Interviewer: The target is the protein component of ribonuclease P from a Parcubacteria group bacterium, possibly just one domain of it. Its sequence: MLAKKYRLPVHKIFKIRGRTSGNNYFSVKITGNTLGFNRFGAVIGAKVSKKAVVRNKLRRLIFNTVRQNYKNMESPSGLDVLIIMKPAAVNLSEQEIKNLIIGALQRYVQ

The starting binder is a nanobody: EVQLVESGGGLVQPGGSLRLSCAASGRTLSSGVIAWFRQAPGQEREFVAGIHFLEKKTLYADSVRGRFTNSRDNSKNTLYLQMNSLRAEDTAVYYCAADPFGPSNRMSDESQYLYWGQGTLVTVSS

In silico complex, binder last:
């Protein structure tokens, strides 16, 4: 599980105002921070699943994928990165979701 | 981090065929968009063909539709461009480009692509 230090606090999730990029399955919002490390948030809305247990499982999948595939969280120009799952992604396998998250990390976080 | 290496260019007569390859390191071909662009001497780089494997969408420039075909070999992490019925105006350096997260509705937009190969020259001449 991604360490709490590297997760966006809940109050920041609703305030993040940055460039939005995305595809049919995920949107990504990115803004700079002054912390010297990257932080990640994950939003899975009710349109993806009405069941909280499913949404929490998907959130854990996203955070574990970040932890397993991006070890250098320290960055002089740190980023706050919000990953937003769209309803179409519910039809993807876990591996397809992981691959998309890895792609987002390659594209925006390096 | 991701490297793209094109191969398969060469000299061919009009009406001939060539198959270009784009070998990718990493996972670029599994979740994003990958495309071919070309640049003829004195011309701007133009889109040729693109594919988004996860969204299952393909796009071809009008000038190559019906003659060129994109395909992928996932086991070799390789994109292919089969070029048939080649014409003199197809003469160009062909570039492979990839974006690991890009949407399928911007495949022809050169600015979308994060990774680019070095290019392979195709000359169609009698």
């Amino acid at each position: 599980m991604l360490a709490k230090k590297y997760r966006l606090p809940v109050h920041k999730i609703f305030k993040i105002r940055g460039r939005t990029s995305g595809n049919n399955y995920f949107s990504v919002k990115i803004t700079g921070n002054t912390l010297g490390f990257n932080r990640f948030g994950a939003v899975i809305g009710a349109k993806v699943s009405k069941k909280a247990v499913v949404r929490n499982k998907l959130r854990r999948l996203i955070f574990n994928t970040v932890r397993q595939n991006y070890k250098n969280m320290e960055s002089p120009s740190g980023l706050d990165v919000l990953i937003i799952m769209k309803p179409a992604a519910v039809n993807l396998s876990e591996q397809e979701i992981k691959n998309l998250i890895i792609g987002a990390l390659q594209r925006y976080v390096q | 981090e991701v490297q793209l290496v094109e191969s398969g260019g060469g000299l061919v007569q009009p009406g001939g065929s060539l198959r270009l390859s784009c070998a990718a390191s990493g996972r670029t071909l599994s979740s994003g968009v990958i495309a071919w662009f070309r640049q003829a001497p004195g011309q701007e780089r133009e889109f040729v063909a693109g594919i988004h494997f996860l969204e299952k969408k393909t796009l071809y420039a009008d000038s190559v539709r019906g003659r060129f075909t994109n395909s992928r070999d996932n086991s070799k992490n390789t994109l292919y461009l089969q070029m048939n019925s080649l014409r003199a105006e197809d003469t160009a350096v062909y570039y492979c480009a990839a974006d690991p997260f890009g949407p399928s509705n911007r495949m022809s937009d050169e600015s979308q692509y994060l990774y680019w190969g070095q290019g392979t020259l195709v000359t169609v001449s009698s």

Numbering runs sequentially along each chain, without an antibody scheme. Where is the site?

Designer: It spans a helical stretch of the target from E96 to Y108, strand and loop residues between S21 and V28, and L92. All structures and changes in binding here are predictions, not measurements.

Interviewer: What happens with P100F and Y115F in the binder's CDR3?

Designer: The pair is predicted to improve binding. F100 trades proline's contact with target G103 for light touches along the helix, while F115 settles against target Q106, which tyrosine only grazes. Binder R27 also gains hydrogen bonds to Q106 and the target's N99 backbone. Neither substitution can be credited alone, and both enter the parent sequence, the best design so far.

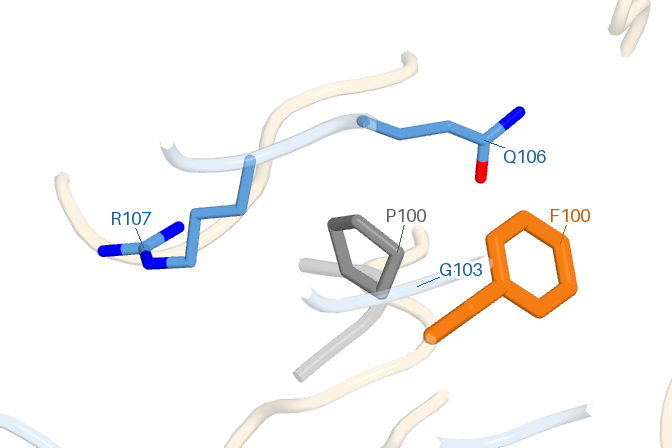
P100F near target G103, Q106 and R107, with the old side chain gray, the new one orange and target residues blue. Only one of the repeated predictions is pictured each time, with dashes for its possible hydrogen bonds; only those that persist from model to model count as bonds in the text.

Interviewer: And F100W with F115L?

Designer: That is a large predicted loss. The binder cannot be placed reliably, so there are no new contacts to read. Tryptophan may crowd the helix, or leucine may cover target Q106 less well than a ring.

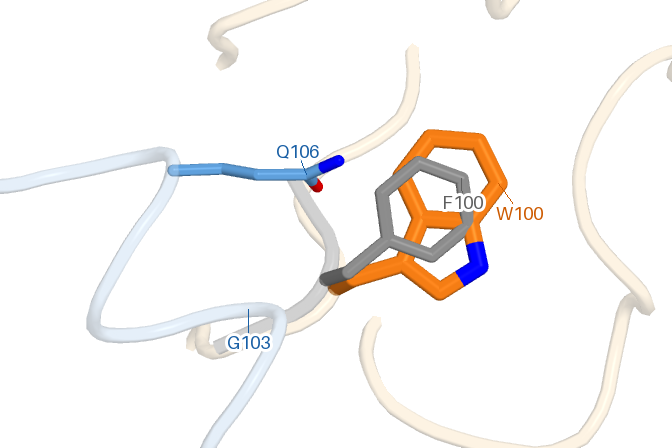
F100W with target G103 and Q106.

Interviewer: What about F100V and F115P?

Designer: They are predicted to impair binding sharply, again leaving the placement uncertain. Both remove rings lying by the target helix, and proline also constrains the backbone. The parent sequence keeps its phenylalanines.

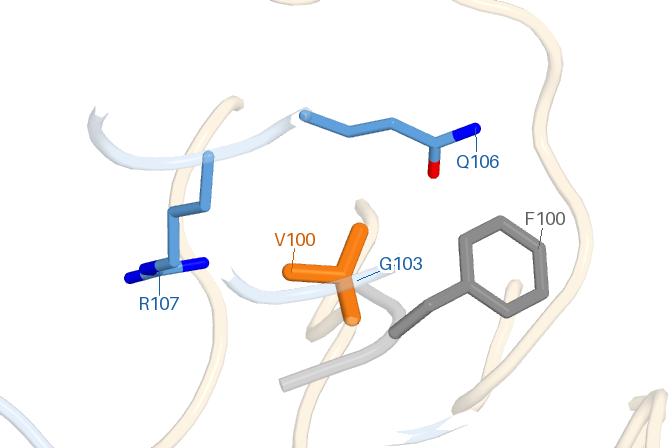
F100V beside target G103, Q106 and R107.

Interviewer: How do S31V in CDR1 and N105D in CDR3 fare?

Designer: They bring a large predicted gain. Serine rests against target L100, whereas valine reaches both L100 and N99, plausibly giving the leucine a better nonpolar partner. Binder position 105 has no lasting target contact before or after, though an indirect contribution remains possible. Both substitutions carry forward.

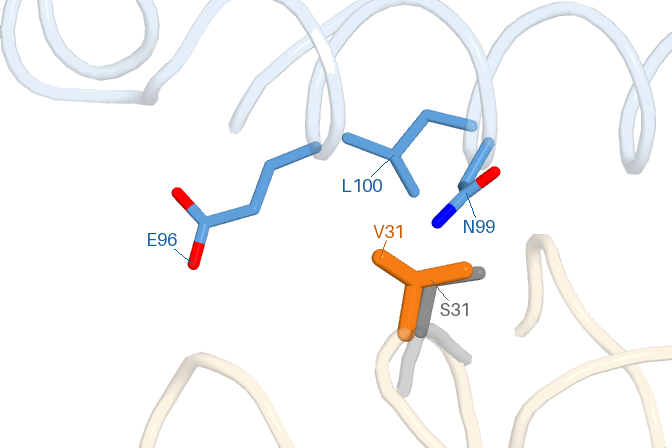
S31V among target E96, N99 and L100.

Interviewer: What comes of H52R in CDR2 and Q112I in CDR3?

Designer: This design is predicted to improve binding and becomes the parent sequence. The substituted residues' contacts don't explain why: position 52 loses a faint touch on target Y25, and 112 gives up a side-chain hydrogen bond to target R107, keeping its backbone one. The benefit may lie in adjustments nearby. Binder V31 reaches target E96, P103 shifts from N23 to R107, and S104 forms a backbone-to-backbone hydrogen bond with G22.

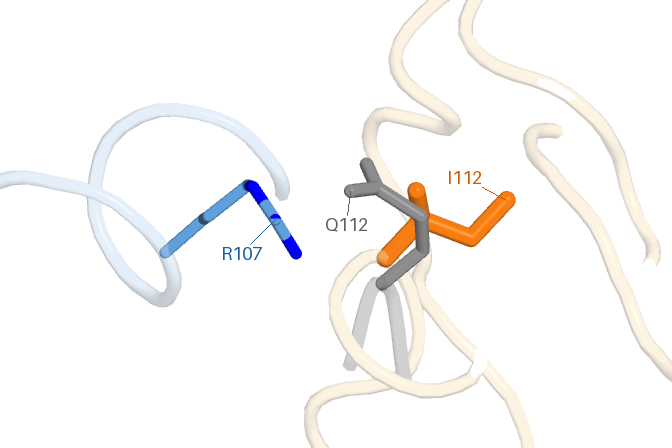
Q112I next to target R107.

Interviewer: Take P103F and I112E, both in CDR3.

Designer: The predicted loss is large, despite added contacts. F103 spreads over target S21, G22, R107 and Y108, and E112 forms a salt bridge with R107. But binder L114 loses contact with that arginine, so the new interactions may disturb an existing fit.

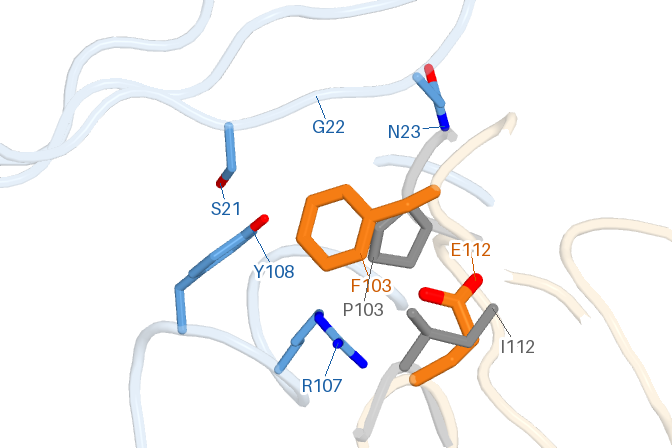
P103F and I112E with target S21, G22, N23, R107 and Y108.

Interviewer: What do R27L in CDR1 and S111K in CDR3 do?

Designer: They are predicted to impair binding. Binder R27 lies against target I102 and hydrogen-bonds to Q106 and the N99 backbone. Leucine cannot donate those bonds and only brushes the helix. K111 keeps serine's backbone bond to target R107, making R27L the likelier cause.

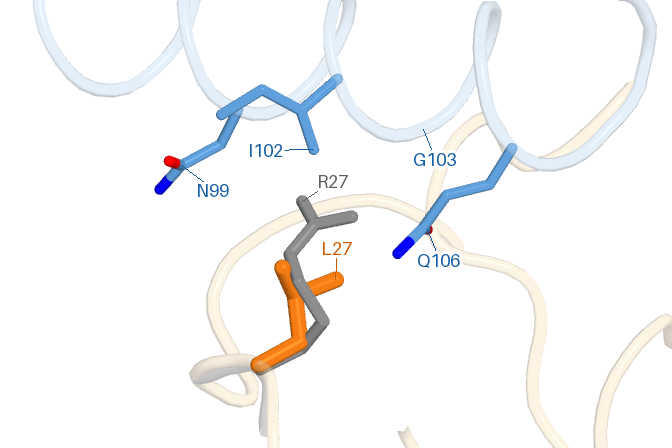
R27L alongside target N99, I102, G103 and Q106.

Interviewer: And P103F paired with S104M?

Designer: A large loss is predicted. F103 again widens its contacts, while M104 keeps the backbone bond to target G22 and adds contact with N23 and N24. Meanwhile, binder F101 loses target V28, and binder D99 fits less closely against R107. Extra bulk may unseat these CDR3 neighbors.

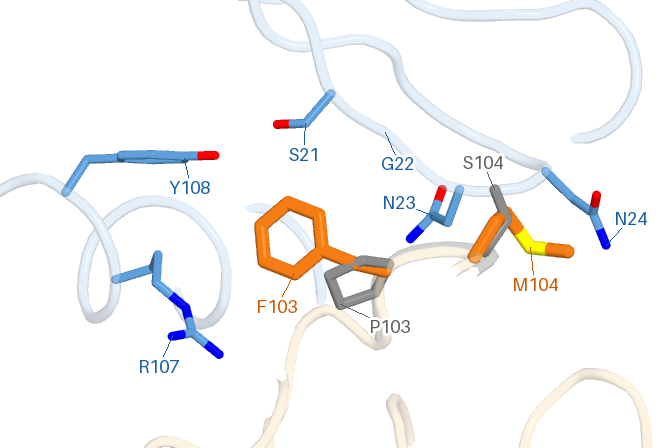
P103F and S104M with target S21 through N24, R107 and Y108.

Interviewer: How about F100N with G102K in the same loop?

Designer: Together they are predicted to impair binding severely. Binder N100 gains a hydrogen bond to target Q106. K102, replacing a glycine that skims target N23, bonds to S21 and lies against R107. However, binder R27 loses its hydrogen bonds to the helix, which may outweigh the additions, and lysine puts positive charge beside an arginine.

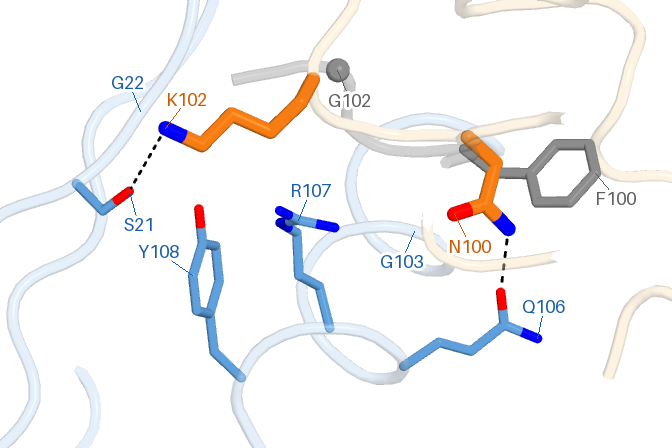
F100N and G102K with target S21, G22, G103, Q106, R107 and Y108.

Interviewer: What is the result of R27D and I112V?

Designer: It is a large predicted loss. V112 preserves the backbone bond to target R107, but the short, acidic D27 merely grazes target N99. As with leucine, the arginine's hydrogen bonds disappear, suggesting that its reach and donor groups matter.

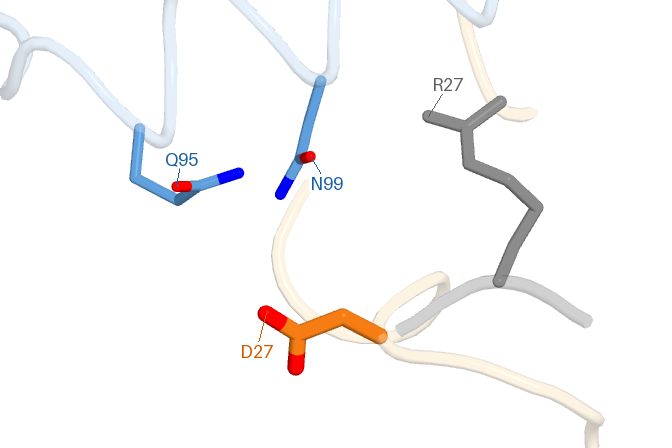
R27D near target Q95 and N99, with the old binder laid onto the new pose.

Interviewer: And V31N together with L114R in CDR3?

Designer: These substitutions are predicted to impair binding greatly. N31 and R114 gain hydrogen bonds to the backbones of target E96 and R107, respectively. Yet position 114 loses contact with target Q106, and binder S111 loses its bond to R107. Polar groups may be poor replacements for nonpolar cover here, especially with like charges meeting.

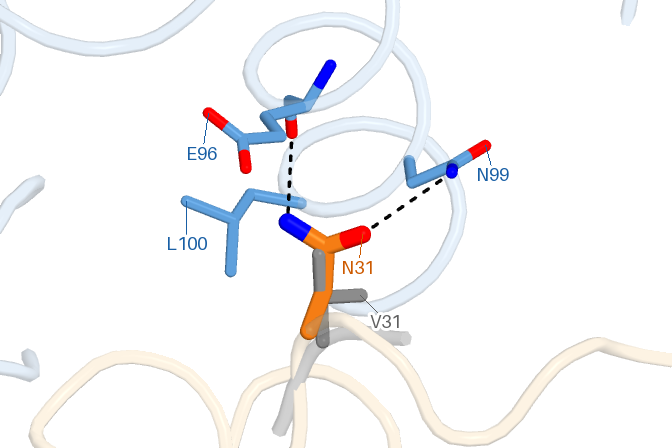
V31N against target E96, N99 and L100.

Interviewer: Where do E55F in CDR2 and S104Y lead?

Designer: To a large predicted loss, with no dependable model of the complex. In the parent sequence, E55 hydrogen-bonds to target N24 and leans on Y25. Phenylalanine cannot make that bond, and tyrosine may be awkward where serine's backbone meets target G22.

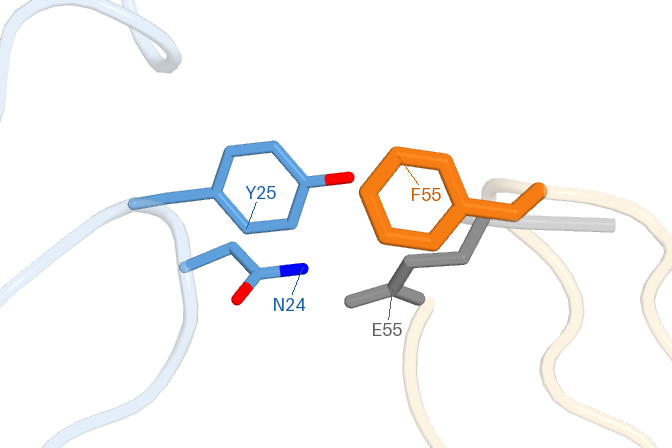
E55F near target N24 and Y25, with the variant laid onto the earlier design's pose.

Interviewer: What about V31L with P103F?

Designer: The pair is predicted to impair binding heavily, and the binder's position is unresolved. Leucine may be too long for valine's place against the target helix. But every design containing P103F shows a predicted loss, so V31L cannot be blamed separately.

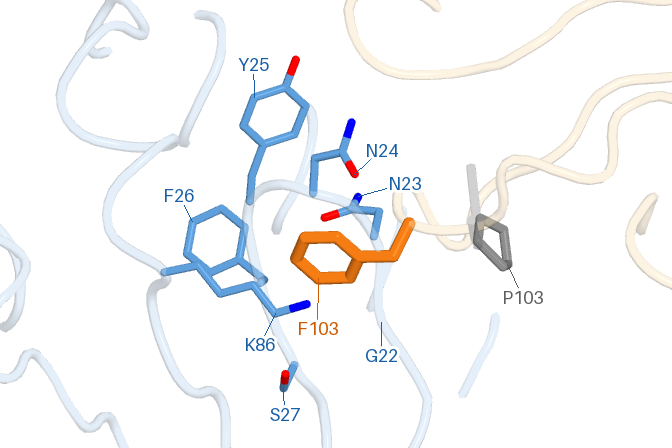
P103F with target G22 through S27 and K86, with the variant laid onto the earlier design's pose.

Interviewer: How does F100G do with F115Y, which restores the starting tyrosine?

Designer: The design shows a large predicted loss and lacks a trustworthy placement. Glycine may loosen CDR3 more than either proline or phenylalanine does, and tyrosine only grazes target Q106 in the starting design. Either could contribute.

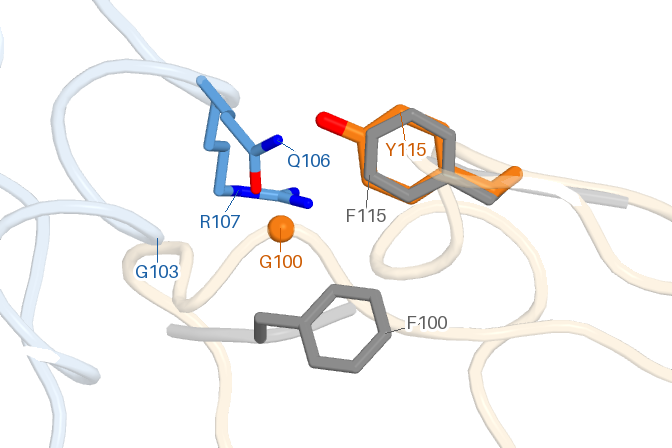
F100G and F115Y near target G103, Q106 and R107, with the variant laid onto the earlier design's pose.

Interviewer: What follows from L54E in CDR2 and S104R?

Designer: They are predicted to impair binding sharply. No reliable arrangement emerges, but in the parent sequence L54 nestles among target Y25, L92, E96 and L100. Glutamate would bring charge into that largely nonpolar patch, beside another acid. Arginine at 104 adds bulk near the target loop.

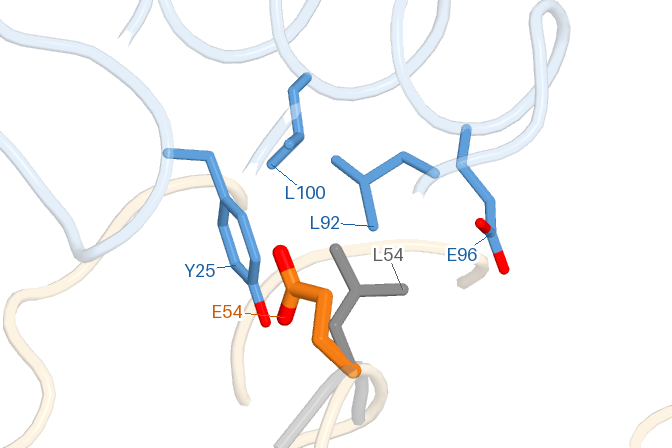
L54E among target Y25, L92, E96 and L100, with the variant laid onto the earlier design's pose.

Interviewer: And F101Q with S104Y in CDR3?

Designer: Here the predicted loss is large, and the complex is too uncertain to inspect. Binder F101 normally sits between target G22, N23, F26 and V28 on one side and G103, A104 and Y108 on the other. Polar glutamine probably fills that pocket poorly, although S104Y clouds the attribution.

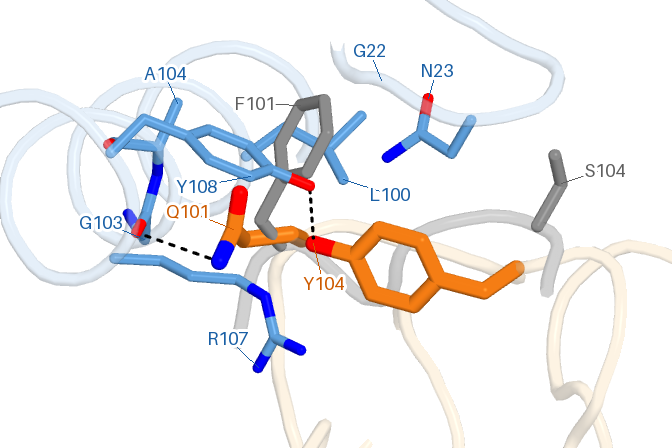
F101Q and S104Y with target G22, N23, L100, G103, A104, R107 and Y108.

Interviewer: How do R27Y and L54M compare with the parent sequence?

Designer: They are predicted to impair binding greatly. Methionine retains leucine's target partners, whereas Y27 holds no persistent contact. That points toward the missing arginine, without clearing methionine.

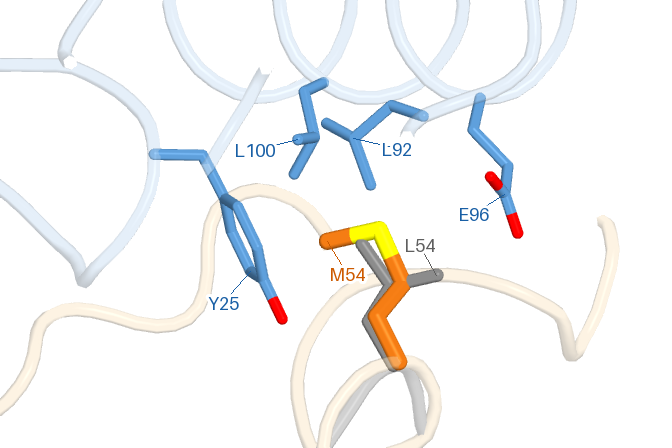
L54M amid target Y25, L92, E96 and L100.

Interviewer: What happens with L54N and, in CDR3, Y113K?

Designer: A large predicted loss results, and the binder adopts a different pose. N54 leaves leucine's patch and just brushes target Q110, while K113 loses tyrosine's light touch on target R107. Removing a nonpolar anchor may permit the shift.

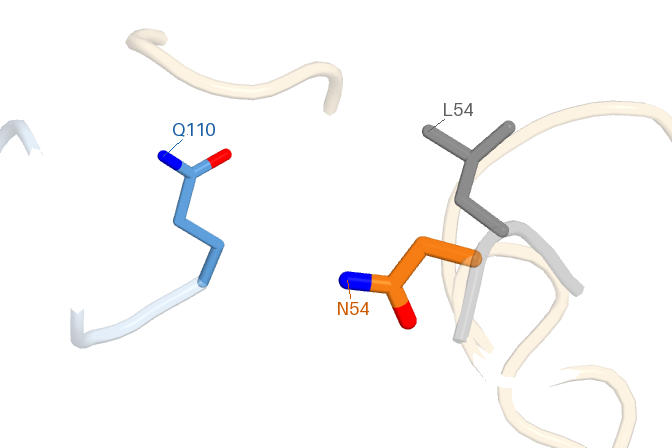
L54N near target Q110, with the old binder laid onto the new pose.

Interviewer: And E55T with S104N?

Designer: This pair is predicted to impair binding severely, with no credible placement. Threonine may be too short for glutamate's bond to target N24, and asparagine may disturb the backbone pairing with target G22. Their effects cannot be separated.

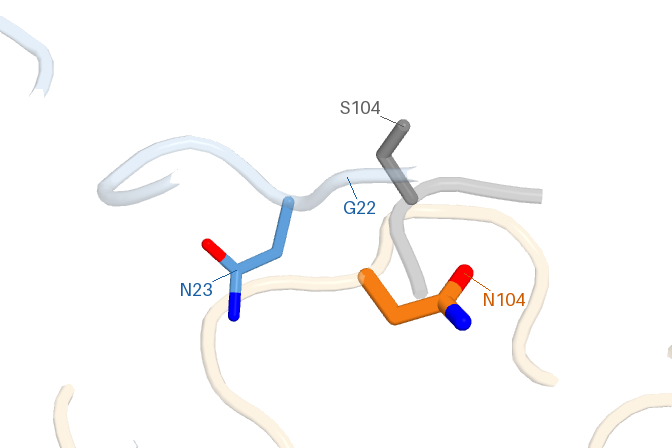
S104N near target G22 and N23, with the variant laid onto the earlier design's pose.

Interviewer: Which design is best overall?

Designer: The one carrying S31V, H52R, P100F, N105D, Q112I and Y115F, a large predicted gain over the start with a confidently modelled interface. Its sequence: EVQLVESGGGLVQPGGSLRLSCAASGRTLSVGVIAWFRQAPGQEREFVAGIRFLEKKTLYADSVRGRFTNSRDNSKNTLYLQMNSLRAEDTAVYYCAADFFGPSDRMSDESIYLFWGQGTLVTVSS

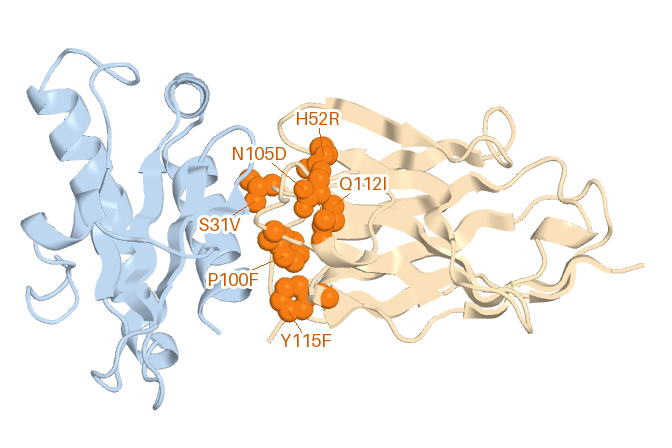
The whole final complex, with the target pale blue, the binder pale orange and side chains that differ from the start as orange spheres.

Interviewer: So what does this target want from a binder?

Designer: The predictions favor an aromatic F101 in the pocket between the target's strand and helix, leucine at 54 against target Y25, L92 and L100, and a compact valine at 31. Binder R27 supplies long-reaching hydrogen bonds to the helix, and E55 bonds to target N24. Target R107 is held by binder D99's salt bridge, the backbones of 111 and 112, and nonpolar P103 and L114. Phenylalanines at binder 100 and 115 are favored together, with F115 against target Q106.

The predictions disfavor replacing R27, making the nonpolar anchors polar, or enlarging P103 and S104. Because the substitutions come in pairs, these preferences remain inferences, but added contacts repeatedly fail to pay off when established ones are lost.